Engineer: The target is the transcription antitermination protein NusB from Carnobacteriaceae: MSLSPLLNRHQIREKALQAIFQIRSNPELERDEAIKMALLSDLEDTDEQAALPNEPYLRNLVDGVLDNESAINEAFKPYLKKFKLERLAKADVIILQMATYEMVFANNEEVPQAVALNEAIELAKKYCEDSSRKFINGVLSNLMKEAKNLND

The starting design is a 63-residue minibinder: NKVEKYFNEIKSIFEKSKDPKIKKWYKKVKKMYDNKGGKEAKIASIILEKDLEYLERLFKKEQ

Predicted starting complex, target first:
């Protein structure tokens, strides 16, 4: 009983990454289904009528990325240097988008930009090729520096 | 490997089931299985493994 609601902030980001990856890989899969299936896959109890965690932050993150994709891409794209967005791995792109959303676009949660960066690196360790971690760190560090200057 | 073993074990169950919920999960799982190569291998394999483990528990419960 001590496991409901069960997700910490990092686990919520993992579920968002998984859900967005599924949505982009499978056009027939709706957002609500992708989120539900991502949450169900971790449950020890398979009774889907049992209350799934009501994770407003998970919904916010998935919707925020998908509904603002173009603006999010424009925010971090200058820091890709010579690399083209369309040539990046999908998981790398999603992690960049999620972190950028939290740093720049999310107004209803107080997420320190350094936390968003560190969480992106942890996601990259688990879900991406070895080289992605350094690349993502470079992009997001530069974005964070520029965002700080704008707020000063 | 572990993913191929689990997929093959579940595949026959998926093909015998008439439950729309099971059919939807199979479609999701097969998509990840078919596309787990290349740059997306780590995330696709993680998702696939989690989904197969859930479905195995689901099928045991329904027996």

Where does it sit?

Analyst: The binder's second and third helices, and the loop between them, cover a hydrophobic patch formed by target Leu17, Phe21, Ala91 and Tyr127. They extend to target Met37 and Leu40 and an acidic stretch around Asp42. All structures and outcomes here are computed predictions, not assay measurements. Each variant is compared with the reference, the best design so far.

Engineer: What does p.Met32Arg + p.Glu40Arg do, in helix 2 and the loop?

Analyst: Predicted affinity decreases sharply, and no reliable pose emerges. In the reference, both binder residues rest against target Phe21, and Glu40 hydrogen-bonds to the target backbone at Lys90 and Ala91. Arginines may fit poorly beside that ring and lysine, but neither change can be singled out.

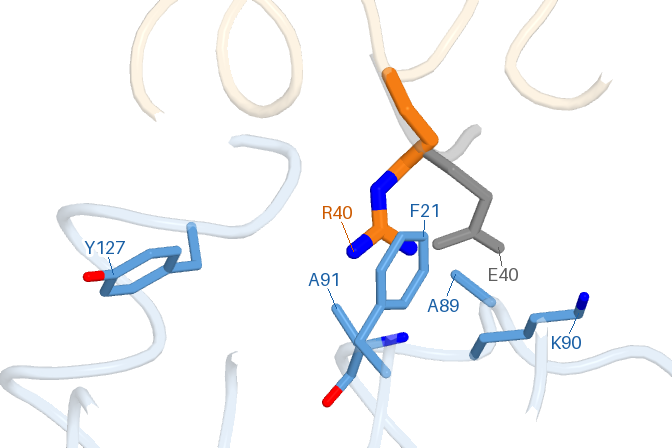
The p.Glu40Arg change overlaid on the earlier pose near target Phe21 and Lys90, with the old side chain gray, the new orange and target residues blue. Throughout, dashed lines are the polar contacts of just the one model drawn; only those that persist from model to model count as bonds in the text.

Engineer: And p.Lys42Arg, in helix 3?

Analyst: The modelled interaction gets stronger, so this becomes the reference. Like the lysine, binder Arg42 lies against target Tyr127 and hydrogen-bonds to the Cys128 backbone. It adds a salt bridge to target Asp130, the likely source of the gain.

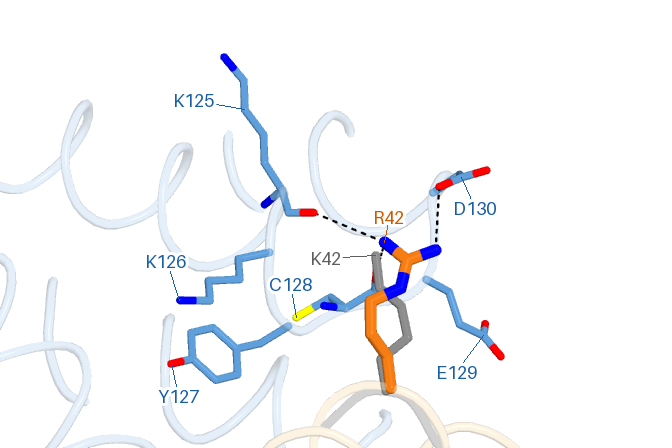
The p.Lys42Arg change beside target Tyr127, Cys128 and Asp130.

Engineer: What about p.Ile43Leu next door?

Analyst: Predicted affinity decreases steeply. Leucine touches the same target residues as isoleucine: Leu17, Phe21, Ala91 and Tyr127. Elsewhere, binder Ile46 loses target Lys126 and binder Asp51 gains a hydrogen bond to target Gln22, but the contacts don't explain so large a drop.

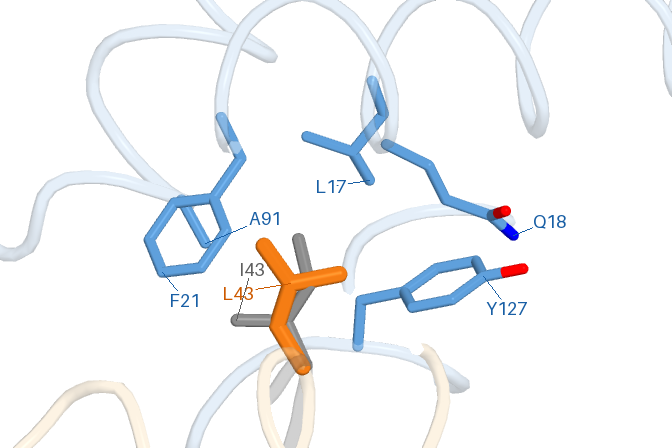
The p.Ile43Leu change among target Leu17, Phe21, Ala91 and Tyr127.

Engineer: How does p.Asn35Asp + p.Ala44Leu fare, with a change in each helix?

Analyst: Predicted affinity increases, and both changes carry forward. Binder Asn35 only grazes target Ser25, whereas aspartate settles against it and forms a salt bridge with target Lys90. Binder Ala44 has no lasting contact, whereas leucine reaches target Phe21. Charge pairing or extra hydrophobic cover could each help, so the credit stays shared.

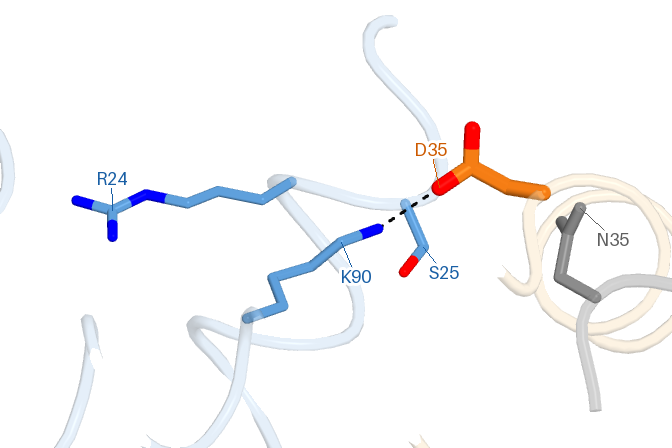
The p.Asn35Asp change near target Ser25 and Lys90.

Engineer: And p.Lys50Asp + p.Lys61Leu, further along helix 3?

Analyst: The modelled interaction gets much weaker, with no dependable pose. In the reference, binder Lys50 pairs with target Asp42 and binder Lys61 hydrogen-bonds to target Thr46. Removing positive charges and adding a negative one plausibly clashes with this acidic stretch, though the two effects can't be separated.

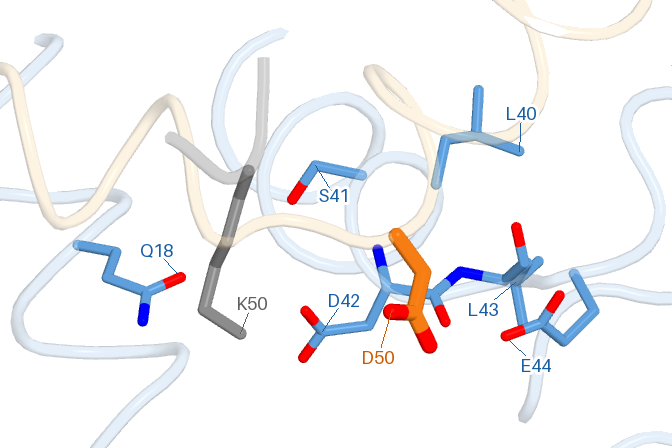
The p.Lys50Asp change overlaid on the earlier pose, near target Ser41 and Asp42.

Engineer: What happens with p.Lys50Thr alone?

Analyst: There is a large decrease in predicted affinity. Threonine still touches target Ser41 but loses the Asp42 salt bridge. The binder shifts, and helix 2 loses contacts with target Ser25, Glu28 and Met37. A short, neutral side chain seems inadequate here.

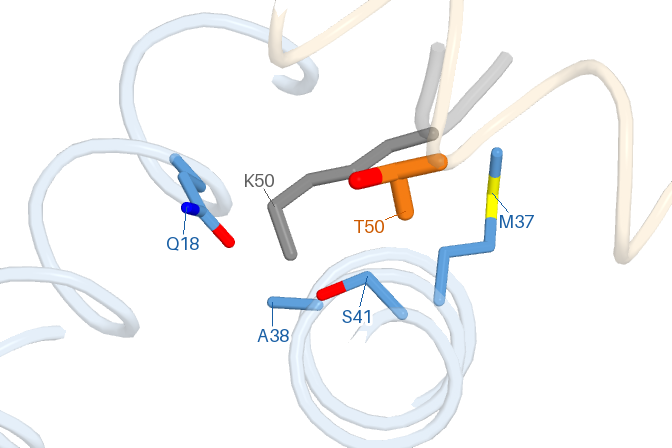
The p.Lys50Thr change near target Gln18 and Ser41, with the old binder overlaid on the new pose.

Engineer: And p.Lys61Arg, near the binder's C-terminus?

Analyst: Predicted affinity is about the same, so the reference stands. Arginine keeps the lysine's hydrogen bond to target Thr46 and adds one to its backbone. Such bonds near a chain end may count for little, since water competes for them.

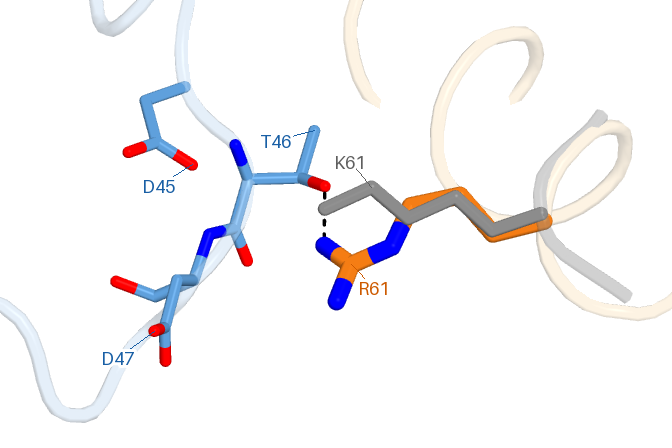
The p.Lys61Arg change beside target Asp45, Thr46 and Asp47.

Engineer: What about p.Arg57Leu, one helical turn earlier?

Analyst: The modelled interaction holds steady, and the change isn't kept. Binder Arg57 hydrogen-bonds to the backbone of target Leu43 and touches Glu44, while leucine leans on Thr46 instead. This position apparently tolerates either polar or hydrophobic contact.

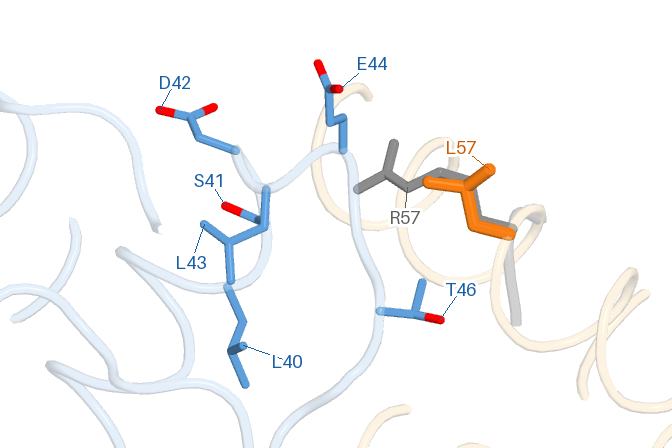
The p.Arg57Leu change near target Leu43, Glu44 and Thr46.

Engineer: How does p.Lys50Arg compare?

Analyst: Predicted affinity increases, making this the reference. Arginine gives up the lysine's salt bridge to target Asp42, stays against Ser41 and hydrogen-bonds to Gln18 and Gln22. Binder Arg57 also gains a bond to the target Ser41 backbone. The long reach and hydrogen-bond donors of Arg50 probably suit those glutamines, and the Asp42 bridge appears replaceable.

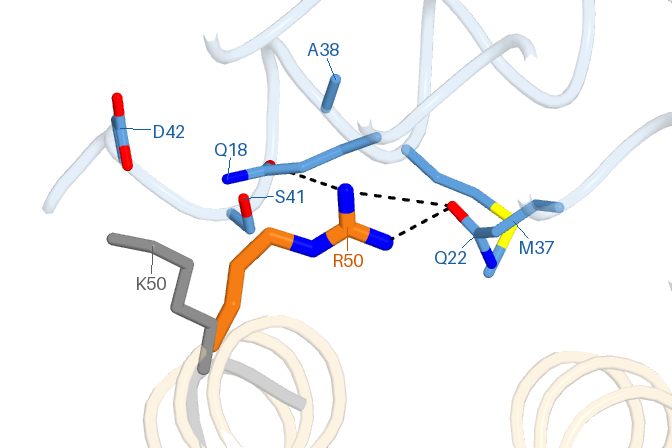
The p.Lys50Arg change among target Gln18, Gln22, Ser41 and Asp42.

Engineer: And p.Arg42Glu?

Analyst: The modelled interaction gets far weaker. Binder Arg42 bonds to the target backbone at Lys125 and Cys128 and pairs with Asp130, but glutamate holds no stable contact. It cannot donate those hydrogen bonds, and Asp130 probably repels it.

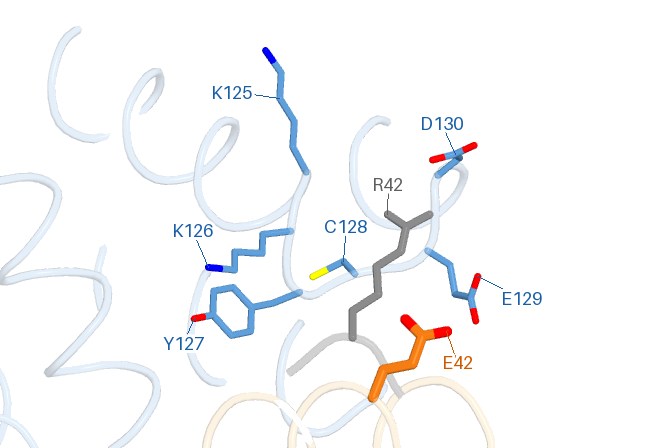
The p.Arg42Glu change near target Lys125, Cys128 and Asp130.

Engineer: What does p.Leu44Phe + p.Arg50Ala do?

Analyst: Predicted affinity decreases greatly, and the pose becomes uncertain. Alanine cannot make binder Arg50's bonds to target Gln18 and Gln22, and phenylalanine may crowd target Phe21 where leucine fits. Either could be responsible.

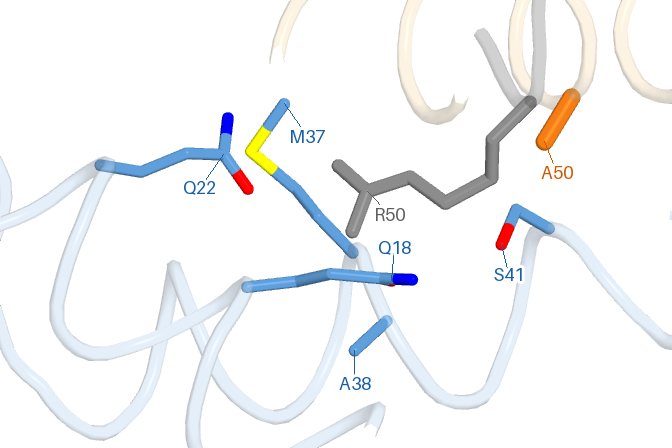
The p.Arg50Ala change overlaid on the earlier pose, near target Gln18, Gln22 and Ser41.

Engineer: And p.Lys31Leu, in helix 2?

Analyst: Predicted affinity hardly moves, so the lysine stays. Leucine keeps the contact with target Asn26 but loses the salt bridge to Glu28, which suggests that bridge contributes little.

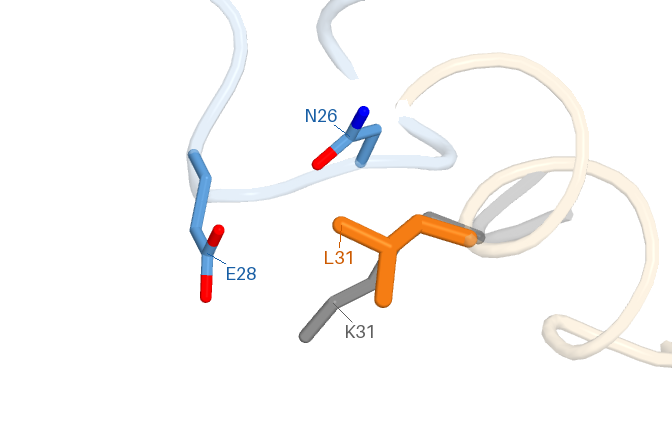
The p.Lys31Leu change beside target Asn26 and Glu28.

Engineer: What about p.Glu40Gln, in the loop?

Analyst: The modelled interaction gets much weaker, leaving no trustworthy pose. Binder Glu40 lies against target Phe21 and Lys90 and hydrogen-bonds to the Lys90 backbone. Glutamine is similar in size and can also accept hydrogen bonds, so these contacts offer no clear explanation.

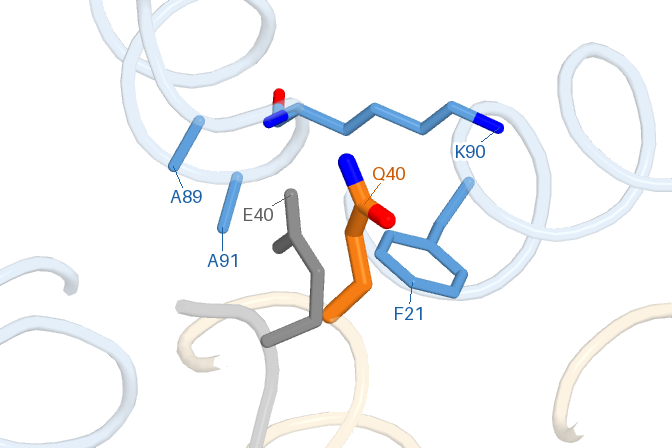
The p.Glu40Gln change near target Phe21 and Lys90.

Engineer: And p.Glu40Asn?

Analyst: Predicted affinity is essentially unchanged, and the reference remains. Asparagine keeps target Phe21 but loses contact with Lys90, including the backbone bond. Neither that bond nor the negative charge seems essential, so lost charge alone cannot explain the glutamine result.

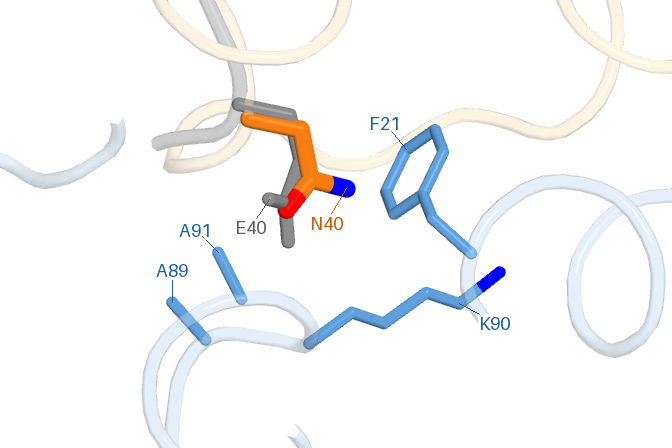
The p.Glu40Asn change near target Phe21 and Lys90.

Engineer: How does p.Ile43Met fare?

Analyst: The modelled interaction stays level, and methionine isn't adopted. It keeps isoleucine's hydrophobic partners, also touches target Gln18, and comes with a backbone hydrogen bond to target Tyr127. Its flexible chain seems to fit the patch without improving on isoleucine.

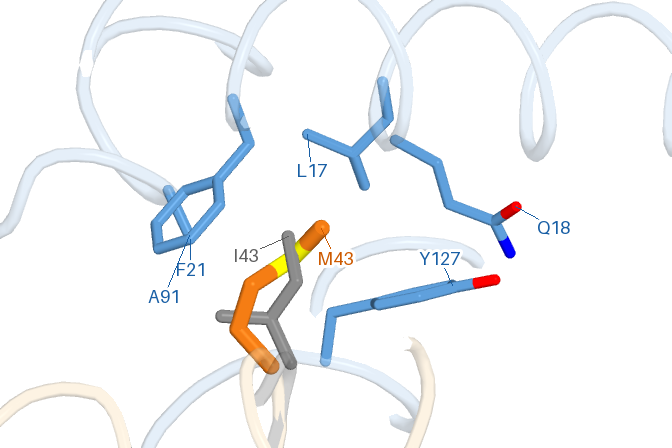
The p.Ile43Met change among target Leu17, Gln18, Phe21, Ala91 and Tyr127.

Engineer: And p.Ile43Val?

Analyst: Predicted affinity is again similar, so isoleucine stays. The shorter valine loses target Leu17 but keeps Phe21, Ala91 and Tyr127. Some variation in size is tolerated, which hints that leucine's difficulty is its shape.

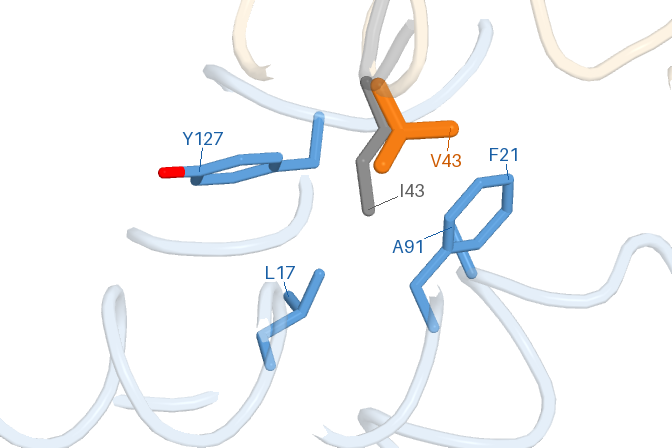
The p.Ile43Val change among target Leu17, Phe21, Ala91 and Tyr127.

Engineer: What about p.Glu40Gln + p.Leu44Tyr?

Analyst: Predicted affinity decreases sharply, with no convincing pose. Both original binder residues touch target Phe21, where tyrosine might be too bulky. However, the glutamine change has this effect by itself, so the variant says little about tyrosine.

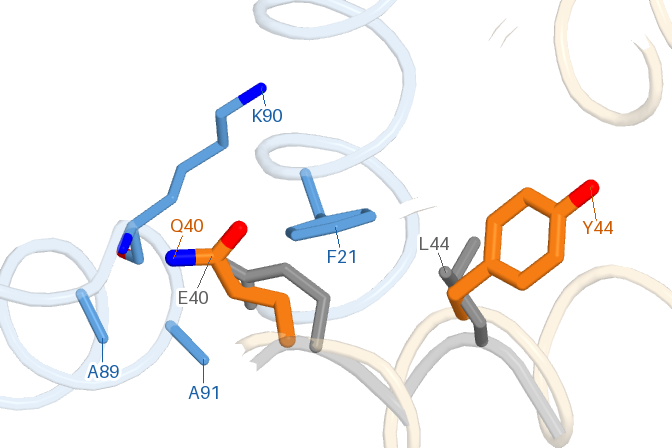
The p.Glu40Gln + p.Leu44Tyr variant near target Phe21, Ala89, Lys90 and Ala91.

Engineer: And p.Arg42Lys, restoring the starting residue?

Analyst: The modelled interaction is comparable, and arginine stays. Lysine loses the bond to the target Lys125 backbone but keeps Tyr127 and Cys128. Unlike in the starting design, it also reaches Asp130, suggesting that this charge pair matters more than which basic residue supplies it.

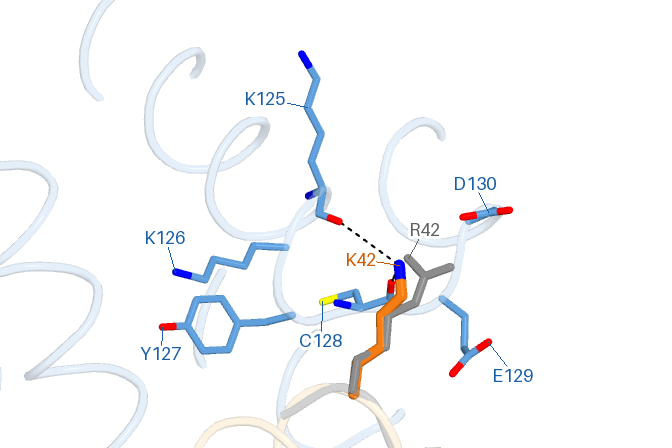
The p.Arg42Lys change beside target Lys125, Tyr127, Cys128 and Asp130.

Engineer: Which design is best overall?

Analyst: The one carrying p.Asn35Asp + p.Lys42Arg + p.Ala44Leu + p.Lys50Arg. Its predicted affinity is far above the starting design's, and its interface is modelled with confidence.

Its sequence is: NKVEKYFNEIKSIFEKSKDPKIKKWYKKVKKMYDDKGGKEARILSIILERDLEYLERLFKKEQ

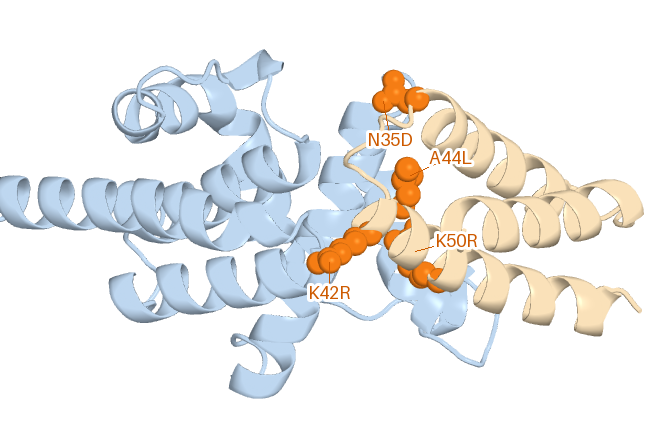
The final complex, with the target pale blue, the binder pale orange and side chains that differ from the start as orange spheres.

Engineer: So what does this target want from a binder?

Analyst: The predictions favor hydrophobic cover over target Phe21 and Tyr127, flanked by basic residues. Binder position 43 takes isoleucine, valine or methionine. Position 42 needs arginine or lysine reaching target Asp130. Position 50 needs a long basic side chain, preferably arginine bonding to target Gln18 and Gln22. Binder Asp35 by target Lys90 and binder Leu44 on target Phe21 are favored as a pair, and position 40 accepts glutamate or asparagine. Positions 31, 57 and 61 tolerate the single changes tried.

The predictions argue against glutamine at binder position 40, glutamate at 42, leucine at 43 and threonine at 50. Arginine at 32 or 40, aromatics at 44, aspartate or alanine at 50 and leucine at 61 are suspect, but each appears only alongside another change.